# Nanobody design review: a helix-turn-helix protein from Bacteroidota

The target is a helix-turn-helix protein from Bacteroidota.

Target sequence, numbered from the first residue shown: MTTGAILKAFRERNNLSQEDVASFLSVKREVLSYYENDSREAPLDVLEKLADLYGADLTDFFETEYNQVKANIAFAFRANGIEKSDLSEIAQFRKVVKNYFKILELERNNG

Starting nanobody, numbered sequentially along the chain: DVQLQASGGGSVQAGGSLRLSCVASQNLSDSKLVGWYRQVPGSQRERVALIVRTSISYAGSVEGRFTISRDNAKNSIYLQMNNLKPEDSAVYYCRAYFSSFYWGQGTQVTVSS

Every structure and binding outcome below was computed, not measured, so experiments might tell a different story.

1. The first variant paired two mutations in CDR3 of the starting nanobody, Arg95→Ile and Tyr97→Arg. Predicted affinity decreased sharply. In the starting design, binder Arg95 formed a salt bridge with target Glu41, while the Tyr97 side chain packed against Pro43 and Leu44 and hydrogen-bonded to the backbone of Leu44. The variant settled into a different pose, where Ile95 had no steady contact and Arg97 hydrogen-bonded to the backbone of Phe62. An uncharged Ile cannot pair with Glu41, which probably contributed, though the two mutations cannot be separated.

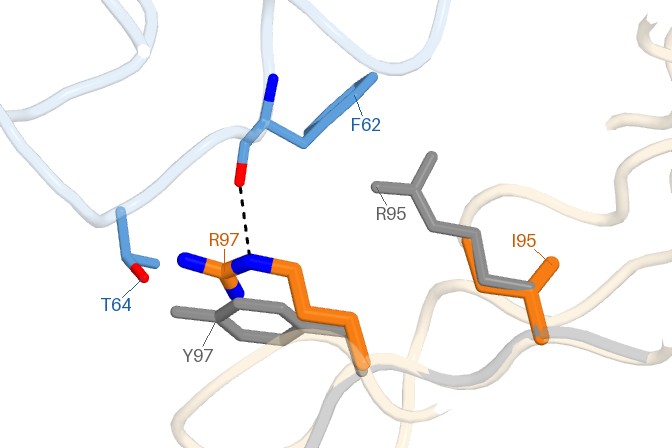
Close-up of Arg95→Ile and Tyr97→Arg, with the old side chains gray, the new ones orange, and target residues Phe62 and Thr64 blue. Here and below, any dashes link polar atoms that lie close in one sampled model; a bond that most other predictions lack is treated as absent in the text.

2. The next variant carried a single CDR3 mutation, Tyr97→Ser, and its predicted affinity decreased sharply. Tyr97 had covered Pro43 and Leu44 and bonded to the Leu44 backbone; Ser97 made only slight contact with Leu44. Ser57, in CDR2, also lost its packing against Thr59. Ser is polar but small, so the likeliest reason is the loss of the broad aromatic surface.

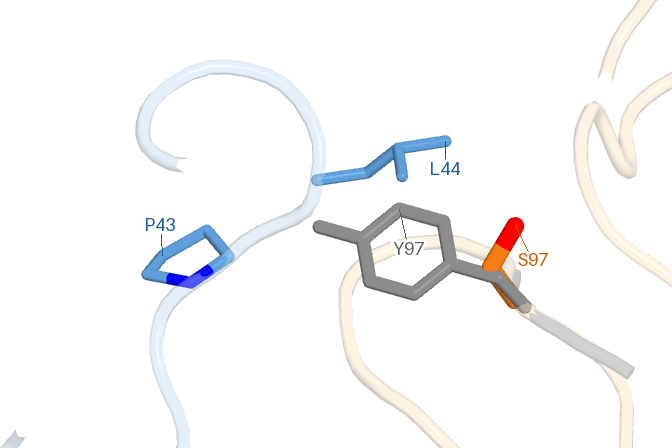
Close-up of Tyr97→Ser beside target residues Pro43 and Leu44.

3. Two CDR3 mutations came together here: Arg95→Gly and Phe101→Thr. Predicted affinity fell by a large margin. In the best design so far, still the starting one, Arg95 paired with Glu41 and Phe101 packed against Glu41 and Phe62. No reliable placement was predicted for the variant, so its new contacts cannot be described. Gly offers no charge and Thr far less nonpolar surface than Phe, and either loss may have mattered.

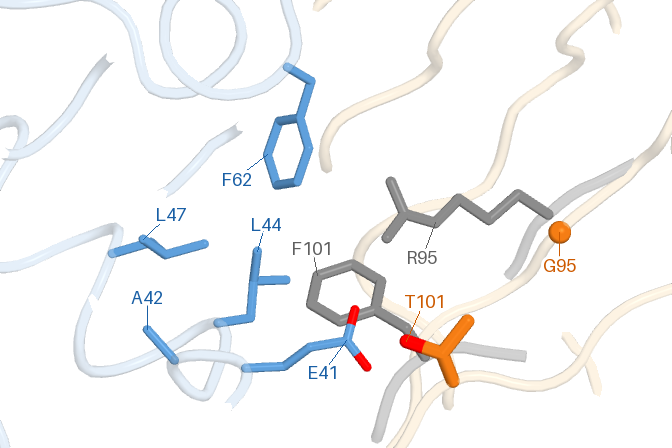
Close-up of Arg95→Gly and Phe101→Thr, with target residues Glu41, Ala42, Leu44, Leu47 and Phe62.

4. Leu33→His in CDR1 was combined with Phe101→Ile in CDR3, and predicted affinity decreased sharply. Leu33 had packed against Leu44 and Phe62; His33 kept only Phe62. Ile101 held no steady contact in place of Phe101's packing on Glu41 and Phe62. The nanobody shifted, and although Val52 gained Phe62, Leu50 lost it, Arg95 lost its salt bridge with Glu41, and Tyr97 lost Pro43. His is more polar than Leu, and Ile lacks an aromatic ring, but the pair leaves their shares unresolved.

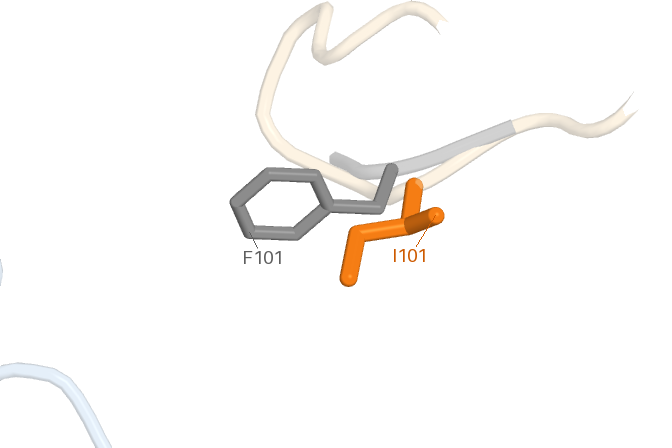
Close-up of the Phe101→Ile half of the variant, with no target residue near enough to be drawn.

5. Tyr97→Val was tested alone in CDR3, with a large decrease in predicted affinity. The Tyr it replaced had both packed on Pro43 and Leu44 and hydrogen-bonded to the Leu44 backbone. The model could not place the variant dependably, so the contacts say little. Val is nonpolar but has neither ring nor hydroxyl, which suggests that greasiness alone was not enough here.

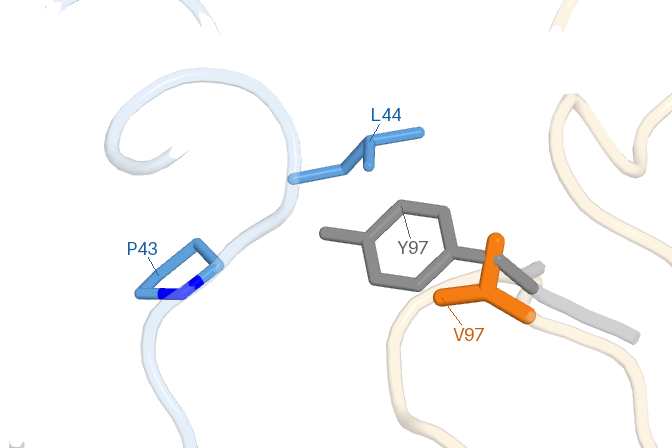
Close-up of Tyr97→Val beside target residues Pro43 and Leu44.

6. The mutations Arg53→Asn and Ser57→Val, both in CDR2, were made together. Predicted affinity increased, and both were carried forward in the new best design so far. Arg53 had formed a salt bridge with Glu48, whereas Asn53 only grazed Glu48 and Leu58. Val57 packed against Thr59, as Ser57 had. The contacts do not explain the gain: a charged pair vanished and no clear contact replaced it. Val does offer more nonpolar surface than Ser, but this variant could not show which mutation helped.

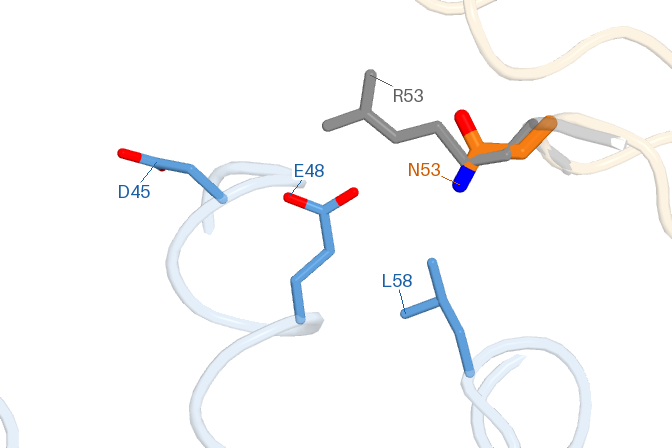
Close-up of the Arg53→Asn half of the variant, with target residues Asp45, Glu48 and Leu58.

7. With Asn53 and Val57 in place, the next variant added Tyr97→Arg and Phe98→Tyr in CDR3. Predicted affinity decreased sharply. Tyr97 still made its contacts with Pro43 and Leu44 in the best design so far, while Phe98 had no steady contact with the target. The variant's own pose was too uncertain to interpret. Replacing an aromatic side chain with a charged one beside nonpolar Pro43 and Leu44 is a plausible cause, but Phe98→Tyr was not tested separately.

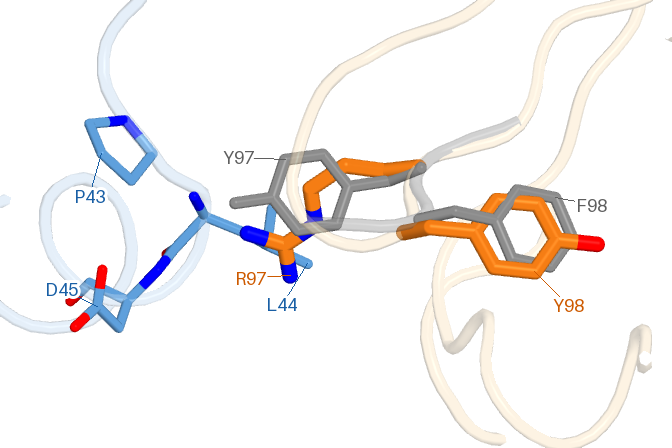
Close-up of Tyr97→Arg and Phe98→Tyr, with target residues Pro43, Leu44 and Asp45.

8. Phe101→Met, a lone CDR3 mutation, brought a large drop in predicted affinity. Phe101 had rested against Glu41 and Phe62. The replacement gave no trustworthy pose, leaving its contacts unknown. Because Met is also nonpolar, the result hints that this spot depended on the flat aromatic ring and not simply on hydrophobic character.

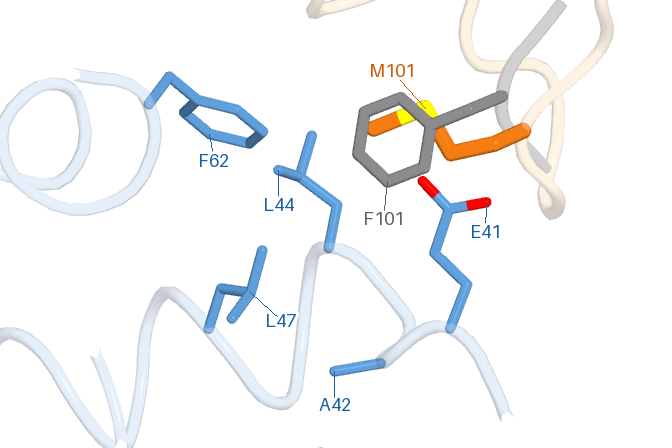
Close-up of Phe101→Met, with target residues Glu41, Ala42, Leu44, Leu47 and Phe62.

9. Tyr97→Phe removed just one hydroxyl group from CDR3, yet predicted affinity decreased sharply. Phe97 still packed against Leu44, but the contact with Pro43 and the hydrogen bond to the Leu44 backbone were gone. Phe keeps the aromatic ring and cannot make that side-chain hydrogen bond, so the hydroxyl itself was probably important.

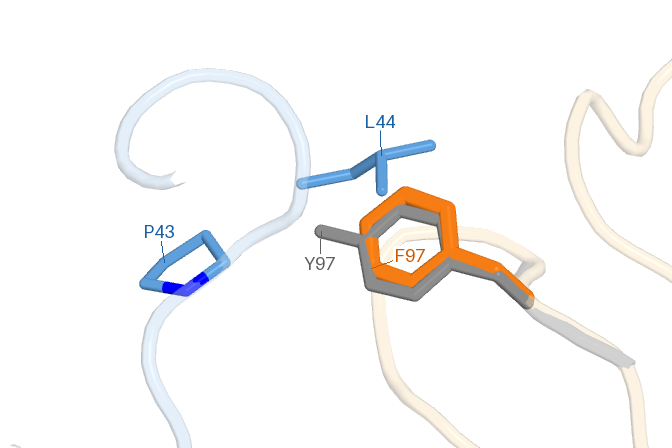
Close-up of Tyr97→Phe beside target residues Pro43 and Leu44.

10. In CDR1, Leu33→Val was a small trim, and predicted affinity again decreased sharply. Leu33 had touched both Leu44 and Phe62; Val33 reached only Leu44. Val52 picked up Phe62, but the Arg47 backbone lost its hydrogen bond to Thr64 and Tyr97 lost Pro43. The shorter side chain probably left part of the nonpolar surface uncovered.

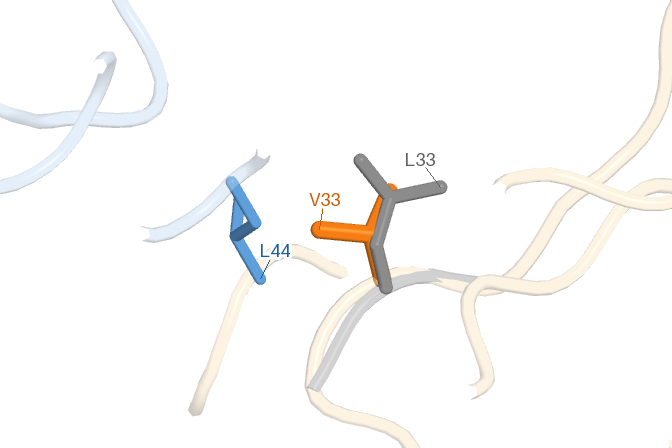
Close-up of Leu33→Val beside target residue Leu44.

11. Lys32→Tyr, also in CDR1, caused a large decrease in predicted affinity. Both Lys32 and Tyr32 packed against Leu44, so the direct contact survived. The pose shifted, however: Leu33 lost Leu44, Arg47 lost its packing on Glu63, and Arg95 lost its salt bridge with Glu41, against one new hydrogen bond from Asn53 to Glu48. The bulkier, uncharged ring may have disturbed its neighbors.

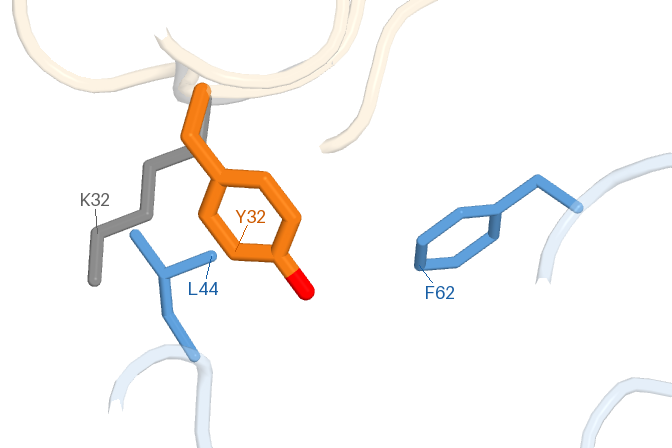
Close-up of Lys32→Tyr, with target residues Leu44 and Phe62.

12. Tyr97→Thr put a small side chain with a hydroxyl at the same CDR3 position, and predicted affinity decreased sharply. Tyr97's packing on Pro43 and Leu44 and its bond to the Leu44 backbone were the contacts at stake. No dependable pose emerged for Thr97. Having a hydroxyl was evidently not sufficient in the predictions, perhaps because Thr lacks the ring that carries it in Tyr.

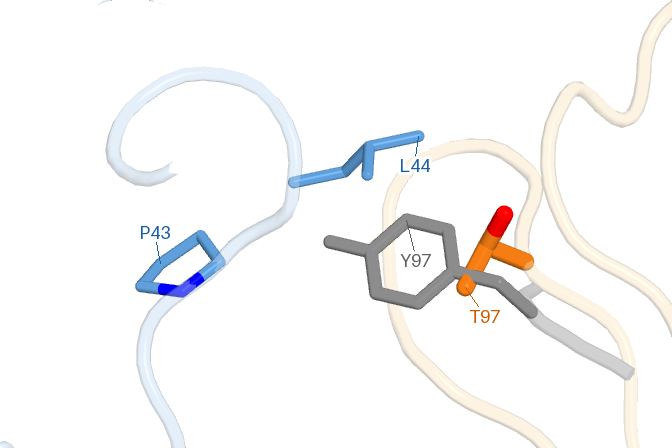
Close-up of Tyr97→Thr beside target residues Pro43 and Leu44.

13. Val52→Tyr enlarged a CDR2 side chain. Predicted affinity increased, and Tyr52 joined Asn53 and Val57 in the best design so far. Val52 had packed against Leu58 and Thr59. Tyr52 kept Leu58, gave up Thr59, and both packed on and hydrogen-bonded to Glu48, while neighboring Leu50 gained Thr59. A large ring with a polar hydroxyl likely suited this mix of nonpolar Leu58 and charged Glu48.

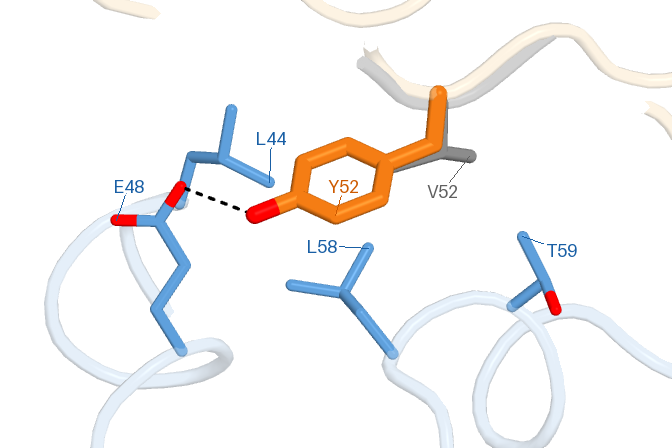
Close-up of Val52→Tyr, with target residues Leu44, Glu48, Leu58 and Thr59.

14. Ser55→Gln and Val57→Leu were introduced together in CDR2, and predicted affinity decreased, though less severely than in most losing variants above. Ser55 had scarcely met Lys102, and Gln55 scarcely met Asp57 and Thr59. Leu57 kept Thr59 and added Phe62. Meanwhile, Arg47 gained a hydrogen bond to the Phe62 backbone but lost its packing on Glu63 and its own backbone's bond to Thr64, and Leu50 lost Thr59. The larger side chains may have crowded these neighbors; which one did so is unclear.

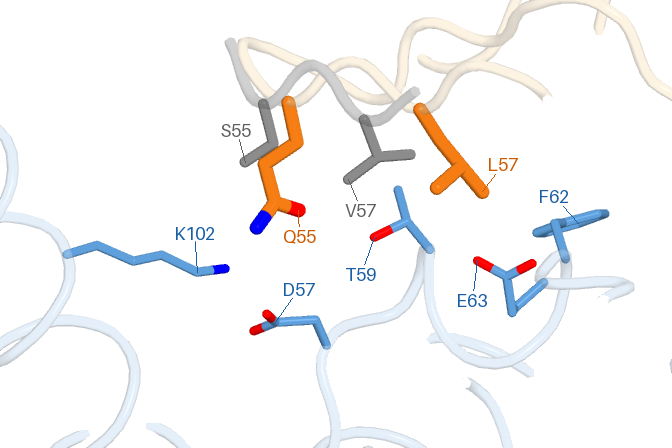
Close-up of Ser55→Gln and Val57→Leu, with target residues Asp57, Thr59, Phe62, Glu63 and Lys102.

15. Arg95→Lys and Tyr97→Gln were paired in CDR3, with a large decrease in predicted affinity. The nanobody adopted a different pose. Lys95 formed a salt bridge with Asp57 and a hydrogen bond to Thr59, no longer pairing with Glu41, and Gln97 bonded to the Phe62 backbone. Lys preserved the positive charge, but Gln has no aromatic ring to cover Pro43 and Leu44, a likely part of the loss.

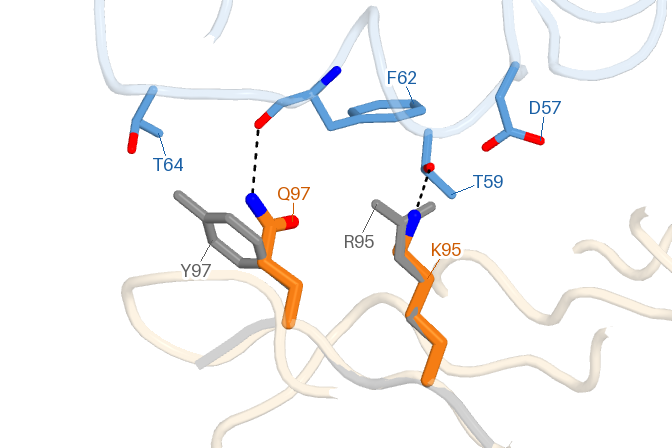
Close-up of Arg95→Lys and Tyr97→Gln, with target residues Asp57, Thr59, Phe62 and Thr64.

16. This variant joined Leu33→Ala in CDR1 to Ser55→Asp in CDR2. Predicted affinity decreased sharply and the pose shifted. Leu33 had packed on Leu44 and Phe62, but Ala33 made only faint contact with Leu44. Position 55 remained marginal, trading a light touch on Lys102 for one on Thr59. Ala's small nonpolar surface is the more visible deficit, although the mutations were not separated.

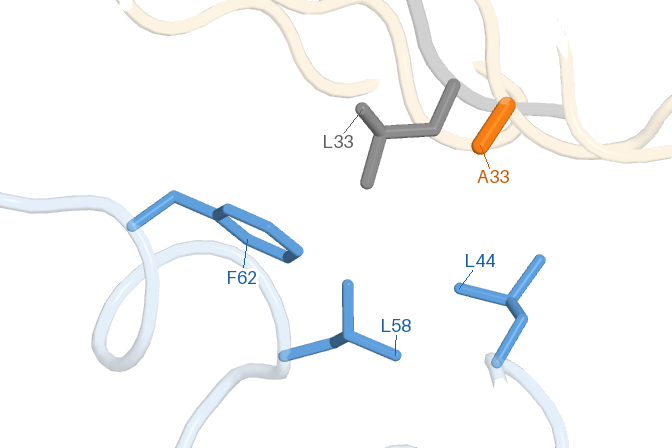
Close-up of the Leu33→Ala half of the variant, with target residues Leu44, Leu58 and Phe62.

17. Tyr52→Ile in CDR2 and Tyr97→Trp in CDR3 were made together, and predicted affinity fell by a large margin. Ile52 packed on Leu58, Thr59 and Phe62 but lost Glu48 altogether. Trp97 still packed on Pro43 and Leu44, without the hydrogen bond to the Leu44 backbone. The pose shifted, costing Lys32 its contact with Leu44 and Arg47 its contacts with Glu63 and Thr64. Both mutations removed a Tyr hydroxyl, so lost polar contacts may explain part of the drop.

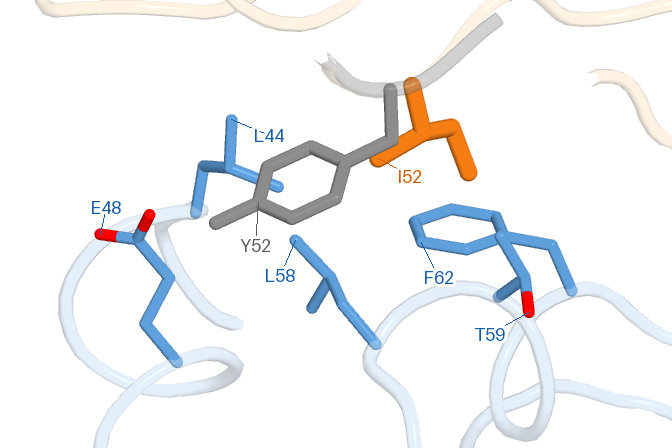
Close-up of the Tyr52→Ile half of the variant, with target residues Leu44, Glu48, Leu58, Thr59 and Phe62.

18. Val57→Ser restored the original CDR2 residue while leaving Asn53 and Tyr52 in place. Predicted affinity decreased. Val57 had packed against Thr59, and Ser57 made only slight contact with it. The smaller, more polar side chain probably covered Thr59 less well. This isolated Val57 as favorable in the current design, leaving the separate effect of Asn53 unknown.

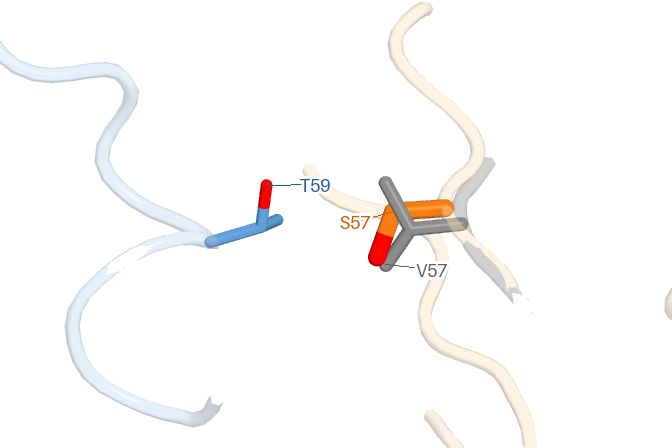
Close-up of Val57→Ser beside target residue Thr59.

The overall best design was therefore the one from variant 13, carrying Val52→Tyr, Arg53→Asn and Ser57→Val, with higher predicted affinity than the starting nanobody.

Final nanobody: DVQLQASGGGSVQAGGSLRLSCVASQNLSDSKLVGWYRQVPGSQRERVALIYNTSIVYAGSVEGRFTISRDNAKNSIYLQMNNLKPEDSAVYYCRAYFSSFYWGQGTQVTVSS

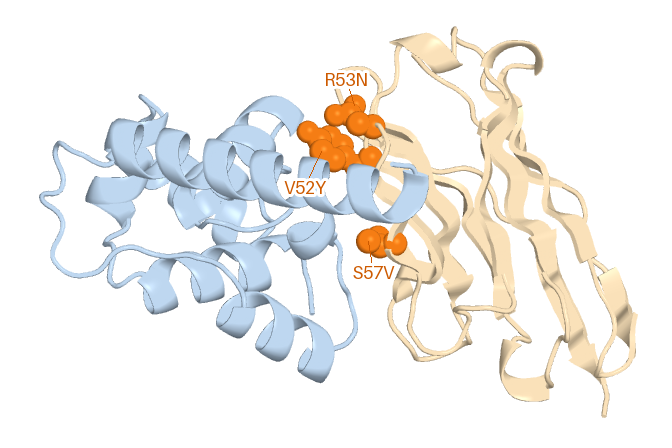
The whole final complex, with the target pale blue, the nanobody pale orange, and the side chains that differ from the start shown as orange spheres.

The predictions favor a binder that covers the nonpolar patch around target Leu44, Leu58 and Phe62 while answering the acidic residues at its edge, Glu41, Glu48 and Glu63. Position 97 was the most demanding: it favored Tyr, whose ring packs on Pro43 and Leu44 and whose side chain bonds to the Leu44 backbone. Phe, Ser, Thr and Val all failed to substitute in the model when tested alone. Position 101 favored Phe over Met, and position 33 favored Leu over the shorter Val.

In CDR2, position 52 suited Tyr, which reaches Glu48 and Leu58, and position 57 suited a modest nonpolar side chain, Val over Ser. Leu57 fared worse only alongside Gln55, so its own effect is open, as is the value of Asn53. Lys32 is best kept over Tyr; in the final model it pairs with Glu48 as well as packing on Leu44. Arg95 pairs with Glu41, and every variant that changed it lost predicted affinity, but always with a second mutation. Arg47 and Leu50 were never mutated, though their contacts around Phe62 argue for caution.

What to avoid, on these predictions, is trimming the side chains that cover Leu44 and Phe62, or removing the Tyr97 hydroxyl. New contacts elsewhere are not sufficient compensation: several variants gained some and still lost predicted affinity.